The target, a MarR family DNA-binding transcriptional regulator from Actinomycetes: MWSRLIALHAQVEGRLAAAVQRGHGLGLSEYRALGFLAEAPDGELRMQDLSARLGLNQSSVTRLVGRLDAAGLAYRDLCPDDRRGVYAVITDKGRERHRSAGDTYRDTLTLALDESDDDTVAALRRAHVRLL

The starting design, a 90-residue minibinder: SMIWTILDKLKVAVRKAARSRGPRLERLIEVLQQIVRLFEPFARTPESRRYYDEIQSLLAAIKANGGGDRAAWERVLRNLDEFQRALYRV

A model of the two together, with the target as the first chain:
């Protein structure tokens, strides 16, 4: 059971990453970052909070937000009255990109799971002997 | 739909994880968290979001404590069942 779940996850994650990258120019970490920002109050999170939610160190999150900024999807708020930190802020373009990438993600996951049905795969393996 | 079937299998996996201990339990919880995370983009309503967040919070707490009591695991199963139902109500 567990080895099949681990293998399913790895296969599906790879397919999701490829589809989101091809269709929308986003890695899964970038997609997830936009999701956390879109759900946050005012569309913003402290860089430290975003790092914690993504499970990435601060240098990796800084580079990730830099890539989002270069694409116009998010930016760093460097001039807040609050001296306690720097915020990542989603843009309207970022919200739209996250929304459209979400459609691709959900469709891809649905198809990948339907194609990876273990009973279906087992039946096809048994049937291929008869076709030969 | 295979999403419904996978979530059913995930409930079975949770029941089996509840019988495990030590480093094996920690690895099984990480697998459960990864599988549940696949479905995060389907949590599109406040209701389904609450169930999703509760599942992840409960799994994290069980992992941090090195285990959970029966009530903690039953809450994981209940929230997973409610999440599954919520995905099909929209």
């Amino acid at each position: 059971m567990w080895s099949r779940l681990i293998a399913l996850h790895a296969q599906v994650e790879g397919r999701l990453a490829a589809a989101v990258q091809r269709g929308h120019g986003l890695g899964l970490s970038e997609y997830r970052a936009l999701g956390f920002l879109a759900e946050a109050p005012d569309g913003e999170l402290r860089m430290q909070d975003l790092s914690a939610r993504l499970g990435l160190n601060q240098s990796s999150v800084t580079r990730l937000v830099g890539r989002l900024d270069a694409a116009g999807l998010a930016y760093r708020d460097l001039c807040p009255d609050d001296r306690r930190g720097v915020y990542a802020v989603i843009t309207d373009k970022g919200r739209e990109r996250h929304r459209s990438a979400g459609d691709t993600y959900r469709d891809t996951l649905t198809l990948a799971l339907d194609e990876s049905d273990d009973d279906t795969v087992a039946a096809l393996r048994r049937a291929h002997v008869r076709l030969l | 739909s295979m999403i419904w079937t996978i979530l059913d299998k995930l409930k079975v996996a949770v029941r089996k994880a509840a019988r495990s201990r030590g480093p094996r339990l920690e690895r099984l919880i990480e697998v459960l968290q990864q599988i549940v995370r696949l479905f995060e983009p389907f949590a599109r309503t406040p209701e389904s979001r609450r169930y999703y967040d509760e599942i992840q919070s409960l799994l994290a707490a069980i992992k941090a404590n090195g285990g959970g009591d029966r009530a903690a695991w039953e809450r994981v199963l209940r929230n997973l069942d409610e999440f599954q139902r919520a995905l099909y109500r929209v």

The site is mostly helical. Binder helices 1 and 2 gather around target W2, and helix 2 continues past target H9 to Y105, R106, L109 and L113. From helix 3, binder R49 forms a salt bridge with target E39. All structures and binding effects here are computed rather than measured. Every mutation is made in the binder, and each round builds on the current lead, initially the starting design.

Round 1. What happens when I6F and A17L enlarge two nonpolar side chains on helix 1?

Result: Predicted affinity rises, and this variant becomes the current lead. Where I6 touched only target L113, F6 also reaches target L5 and L8, a leucine patch that plausibly suits a broad ring. L17 stays against target W2. Binder K9 gains a salt bridge to target D117, and binder A13 a backbone hydrogen bond to target W2. Neither mutation can be credited alone.

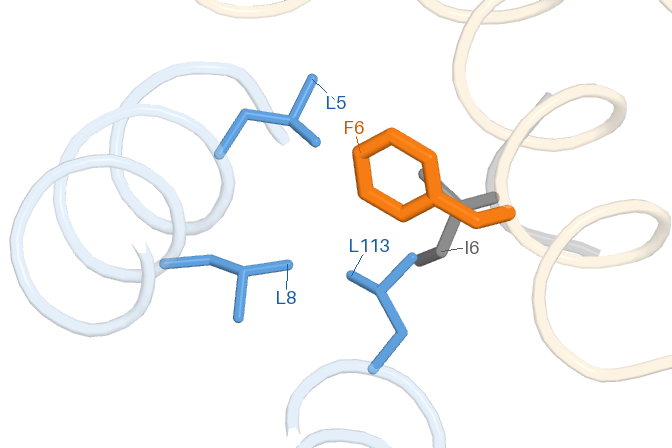
I6F beside target L5, L8 and L113, with the old side chain gray, the new one orange and target residues blue. Here and below, any dashes link polar atoms that lie close in one sampled model; the text follows the consensus of the predictions, so the two can differ.

Round 2. How do Q34E and F42Y, both on helix 2, fare?

Result: The pair is computed to be strongly unfavorable and is dropped. Position 34 still rests on target H9. Y42 keeps its packing and hydrogen-bonds to the backbone of target R106, but binder P41 loses its own bond to that residue, so one polar contact may simply displace another.

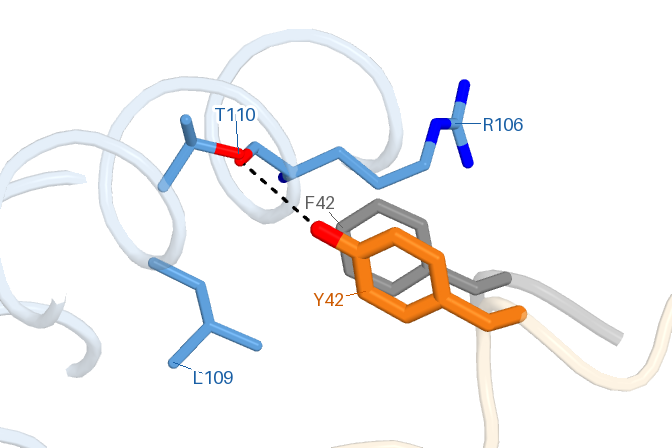
F42Y with target R106, L109 and T110.

Round 3. What follows from I35T and R37E on helix 2?

Result: Predicted affinity falls sharply, so the lead stands. E37 turns a like-charge pairing with target R32 into a salt bridge, but the smaller, polar T35 only grazes target L5 and H9, where isoleucine fitted closely. Lost packing may outweigh the better charge match.

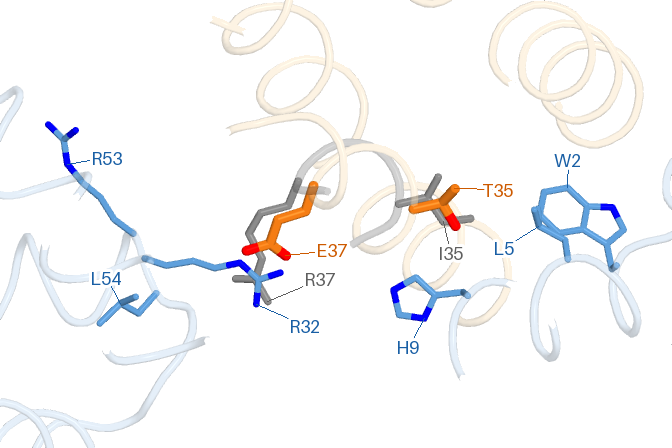
R37E and I35T near target L5, H9 and R32.

Round 4. What about A13F on helix 1 with R44D in the loop after helix 2?

Result: This variant is expected to be a much weaker binder. D44 removes a positive charge near target R106 but also gives up that contact. F13 reaches target L5, while binder F6 loses that leucine and binder L32 loses target W2, suggesting that the ring crowds its neighbors.

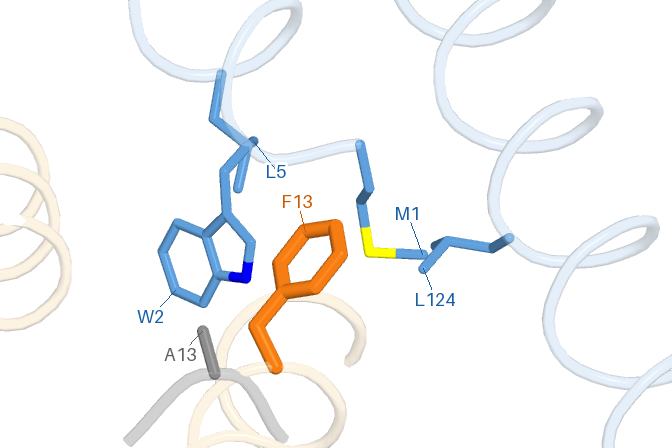
A13F among target M1, W2, L5 and L124.

Round 5. How does the lead respond to K9Y on helix 1 and R49S on helix 3?

Result: The mutations are predicted to weaken binding greatly. The salt bridges to target D117 and E39 both disappear. S49 finds no lasting partner, and the new contacts of Y9 with target L124 and R125 apparently fail to compensate.

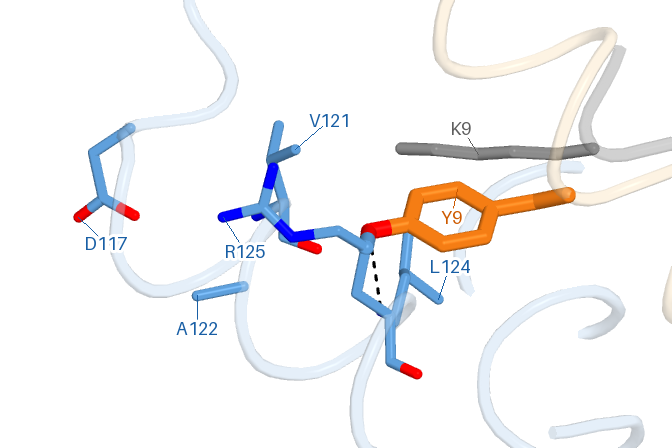
K9Y near target D117, L124 and R125.

Round 6. What if the reversion F6I accompanies F42Y?

Result: Predicted affinity falls steeply. In the lead, F6 meets target L5, L8 and L113, and F42 meets target R106 and L109. The variant cannot be placed reliably on the target, so its contacts offer no explanation.

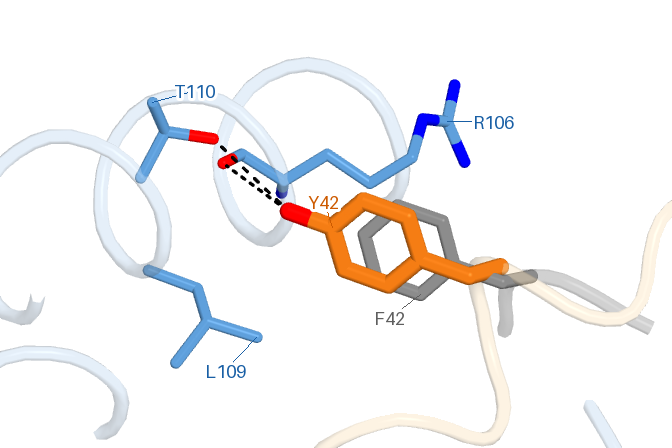
F42Y alongside target R106, L109 and T110.

Round 7. What do two tyrosines, K9Y and I35Y, do?

Result: They are computed to be highly unfavorable. They replace a salt-bridge partner of target D117 and a compact side chain against target L5 and H9, but the binding mode is too uncertain to reveal where either ring goes.

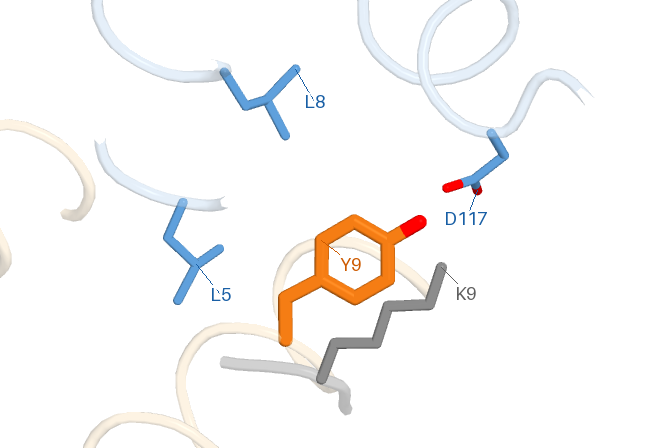
K9Y, with the variant overlaid on the earlier design's pose, near target L5, L8 and D117.

Round 8. How does added bulk from A13I and F42W play out?

Result: A far weaker binder is expected. A13 sits against target M1 and W2, and F42 against target R106 and L109. Crowding is conceivable at either spot, but there is no dependable model of this complex to check.

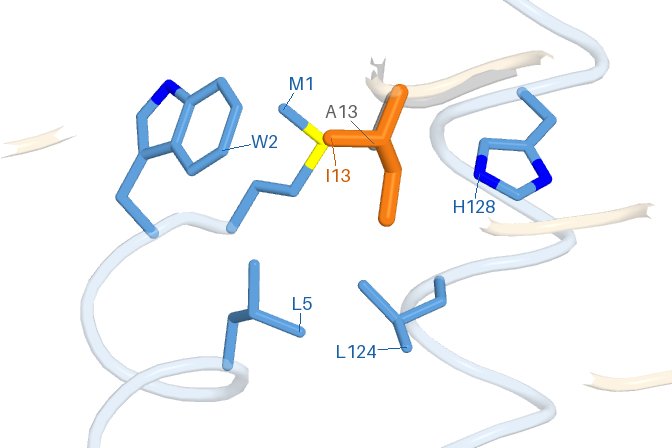
A13I with target M1, W2, L5, L124 and H128.

Round 9. What comes of shortening two helix 2 side chains with L28A and E40S?

Result: Predicted affinity falls. S40 removes a negative charge near target E39 but makes no stable contact. A28 still touches target W2, yet helix 1 loses contacts with target M1, W2 and L5. Leucine may help support that cluster.

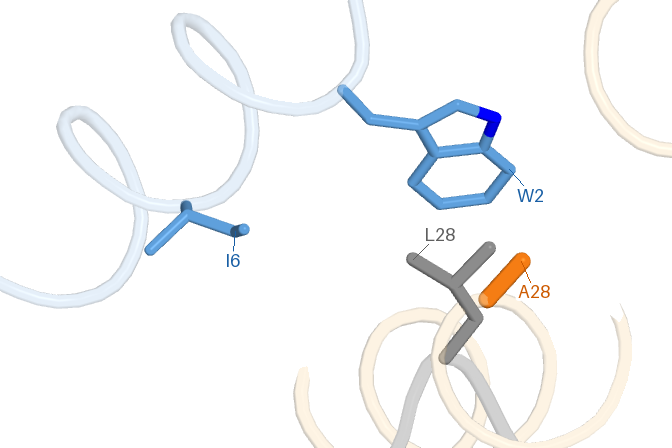
L28A next to target W2 and I6.

Round 10. Does exchanging basic residues, through K9R and R49K, matter?

Result: Predicted affinity is essentially unchanged, and the lead is kept. The salt bridges to target D117 and E39 both survive, suggesting that charge matters more here than exact shape.

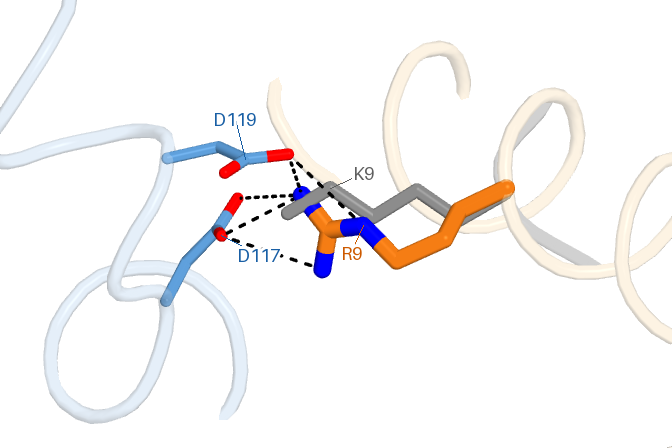
K9R with target D117 and D119.

Round 11. What happens when F42Y is paired with the loop mutation S20A?

Result: This combination is predicted to weaken binding. Position 20 has no persistent target contact before or after. Y42 keeps its packing and adds hydrogen bonds to target T110 and the backbone of target R106. Tyrosine is the likelier cause, perhaps because those bonds do not repay the cost of stripping water from its hydroxyl.

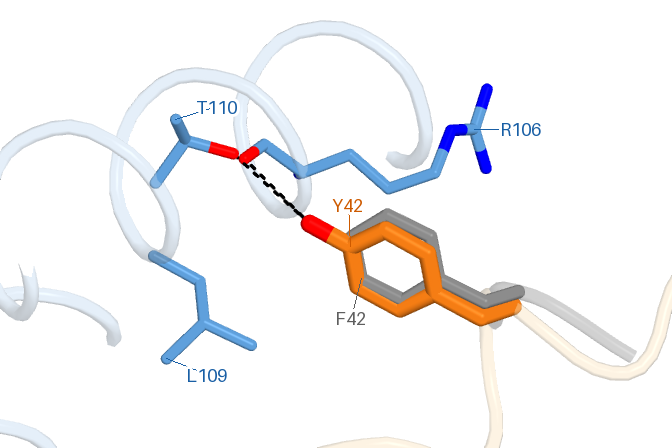
F42Y beside target R106, L109 and T110.

Round 12. How do F6I and Q34E behave together?

Result: They are computed to be very unfavorable. I6 keeps target L8 and L113 but loses target L5, and binder K9 loses its salt bridge. E34 remains on target H9 while bringing a negative charge near target E13. Both reduced packing and repulsion could contribute.

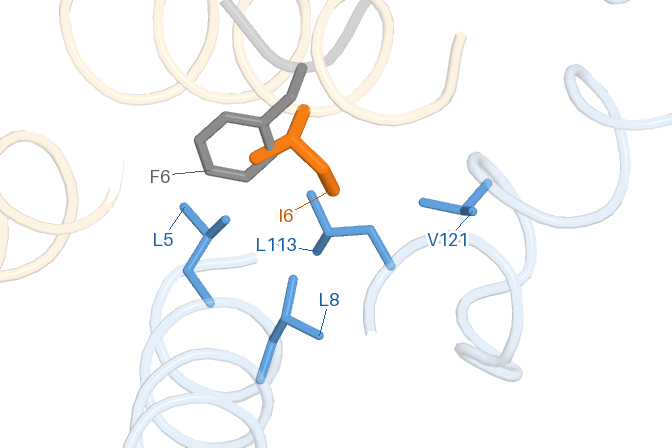
F6I among target L5, L8, L113 and V121.

Round 13. What is the effect of K16W on helix 1 and E40Y on helix 2?

Result: Predicted affinity rises sharply, making this variant the current lead. W16 lies against target M1, which lysine only brushed. Y40 trades a like-charge pairing with target E39 for packing against target F36. Binder R37 also gains contact with that ring and a hydrogen bond to the backbone of target L54. Covering more nonpolar surface probably helps, though each mutation's share is unknown.

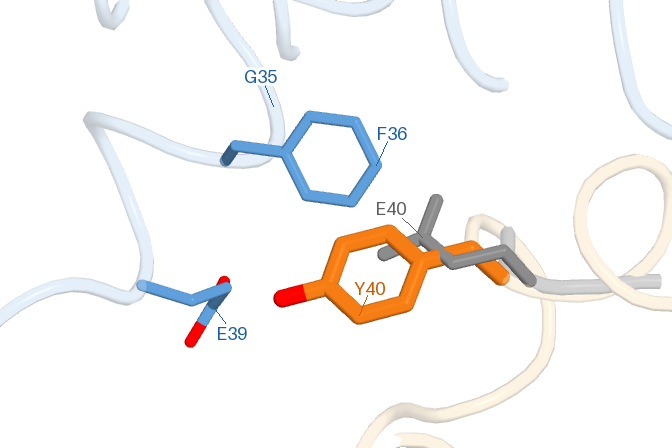
E40Y with target G35, F36 and E39.

Round 14. Where do A13L and Q34S take the design?

Result: The variant is expected to be a weaker binder and is set aside. S34 still touches target H9. L13 contacts target L5 and L124 in place of target M1 and W2, losing the backbone hydrogen bond. Together with the phenylalanine and isoleucine variants, this suggests a position suited to something small.

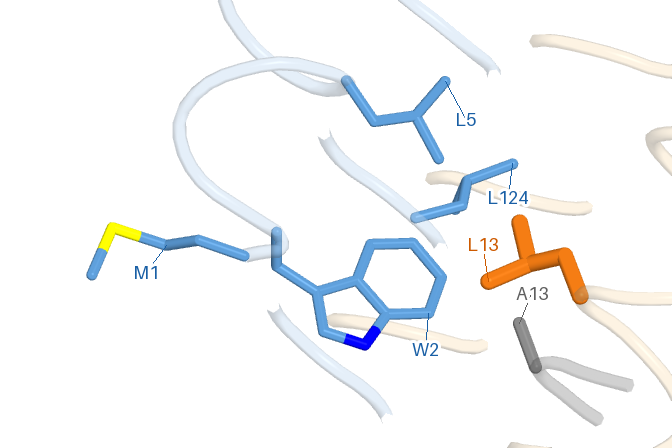
A13L near target M1, W2, L5 and L124.

Round 15. What about L28F with Y40S?

Result: Predicted affinity falls a long way. F28 stays on target W2, but S40 gives up target F36, as do binder R37 and Y52. Binder D53 also loses its salt bridge to target R53. Y40 may therefore organize a wider patch, although F28 could share responsibility.

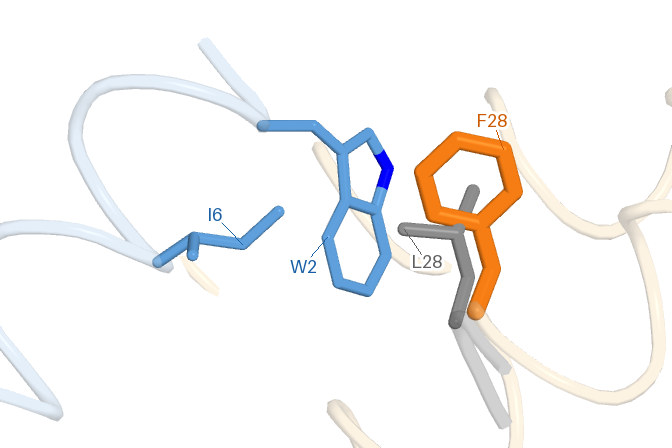
L28F beside target W2 and I6.

Round 16. How do L28M and L32G on helix 2 compare with the lead?

Result: The pair is computed to be unfavorable. M28 keeps target W2 and adds target I6, but G32 hardly reaches the tryptophan that leucine covered. Glycine removes a side chain and tends to loosen helices, either of which might explain the loss.

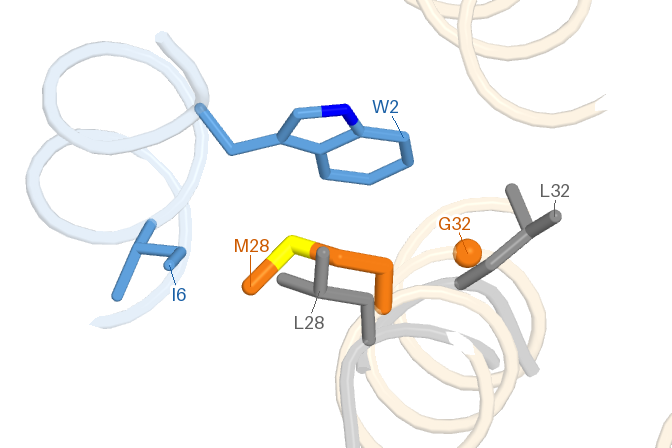
L28M and L32G with target W2 and I6.

Round 17. What follows from R37Y on helix 2 and Y52E on helix 3?

Result: These mutations are predicted to weaken binding severely. Neither position still touches target F36. Y37 also leaves target R32 and bonds to the backbone of target R53 instead of target L54. Reduced packing around the target's phenylalanine is a plausible cause.

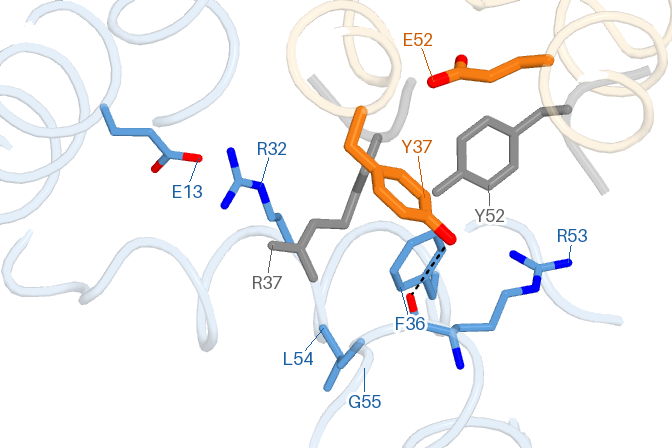
R37Y and Y52E near target R32, F36, R53 and L54.

The best design comes from round 13. It carries I6F, K16W, A17L and E40Y and is expected to be a much stronger binder than the start: SMIWTFLDKLKVAVRWLARSRGPRLERLIEVLQQIVRLFYPFARTPESRRYYDEIQSLLAAIKANGGGDRAAWERVLRNLDEFQRALYRV

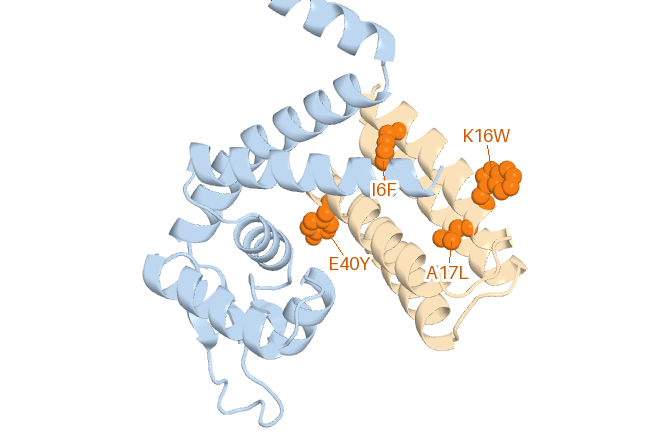
The final complex, with the target pale blue, the binder pale orange and the side chains that differ from the start as orange spheres.

For this target, the predictions favor broad nonpolar packing supported by salt bridges, though paired mutations make each individual preference an inference. Around target M1 and W2, they favor a small binder A13 among the larger W16, L17, L28 and L32. Binder F6 suits the patch of target L5, L8 and L113, while nonpolar binder I35 and neutral Q34 suit target H9. Target F36 is best covered by binder R37, Y40 and Y52 together, and target R106 and L109 by binder F42. Binder positions 9 and 49 favor a positive charge, from lysine or arginine, facing target D117 and E39.

The same predictions argue against enlarging binder position 13, shrinking 6, 32 or 35, placing an acid at 34, or putting tyrosine or tryptophan at 42. They also disfavor gaining a hydrogen bond or salt bridge at the expense of existing packing.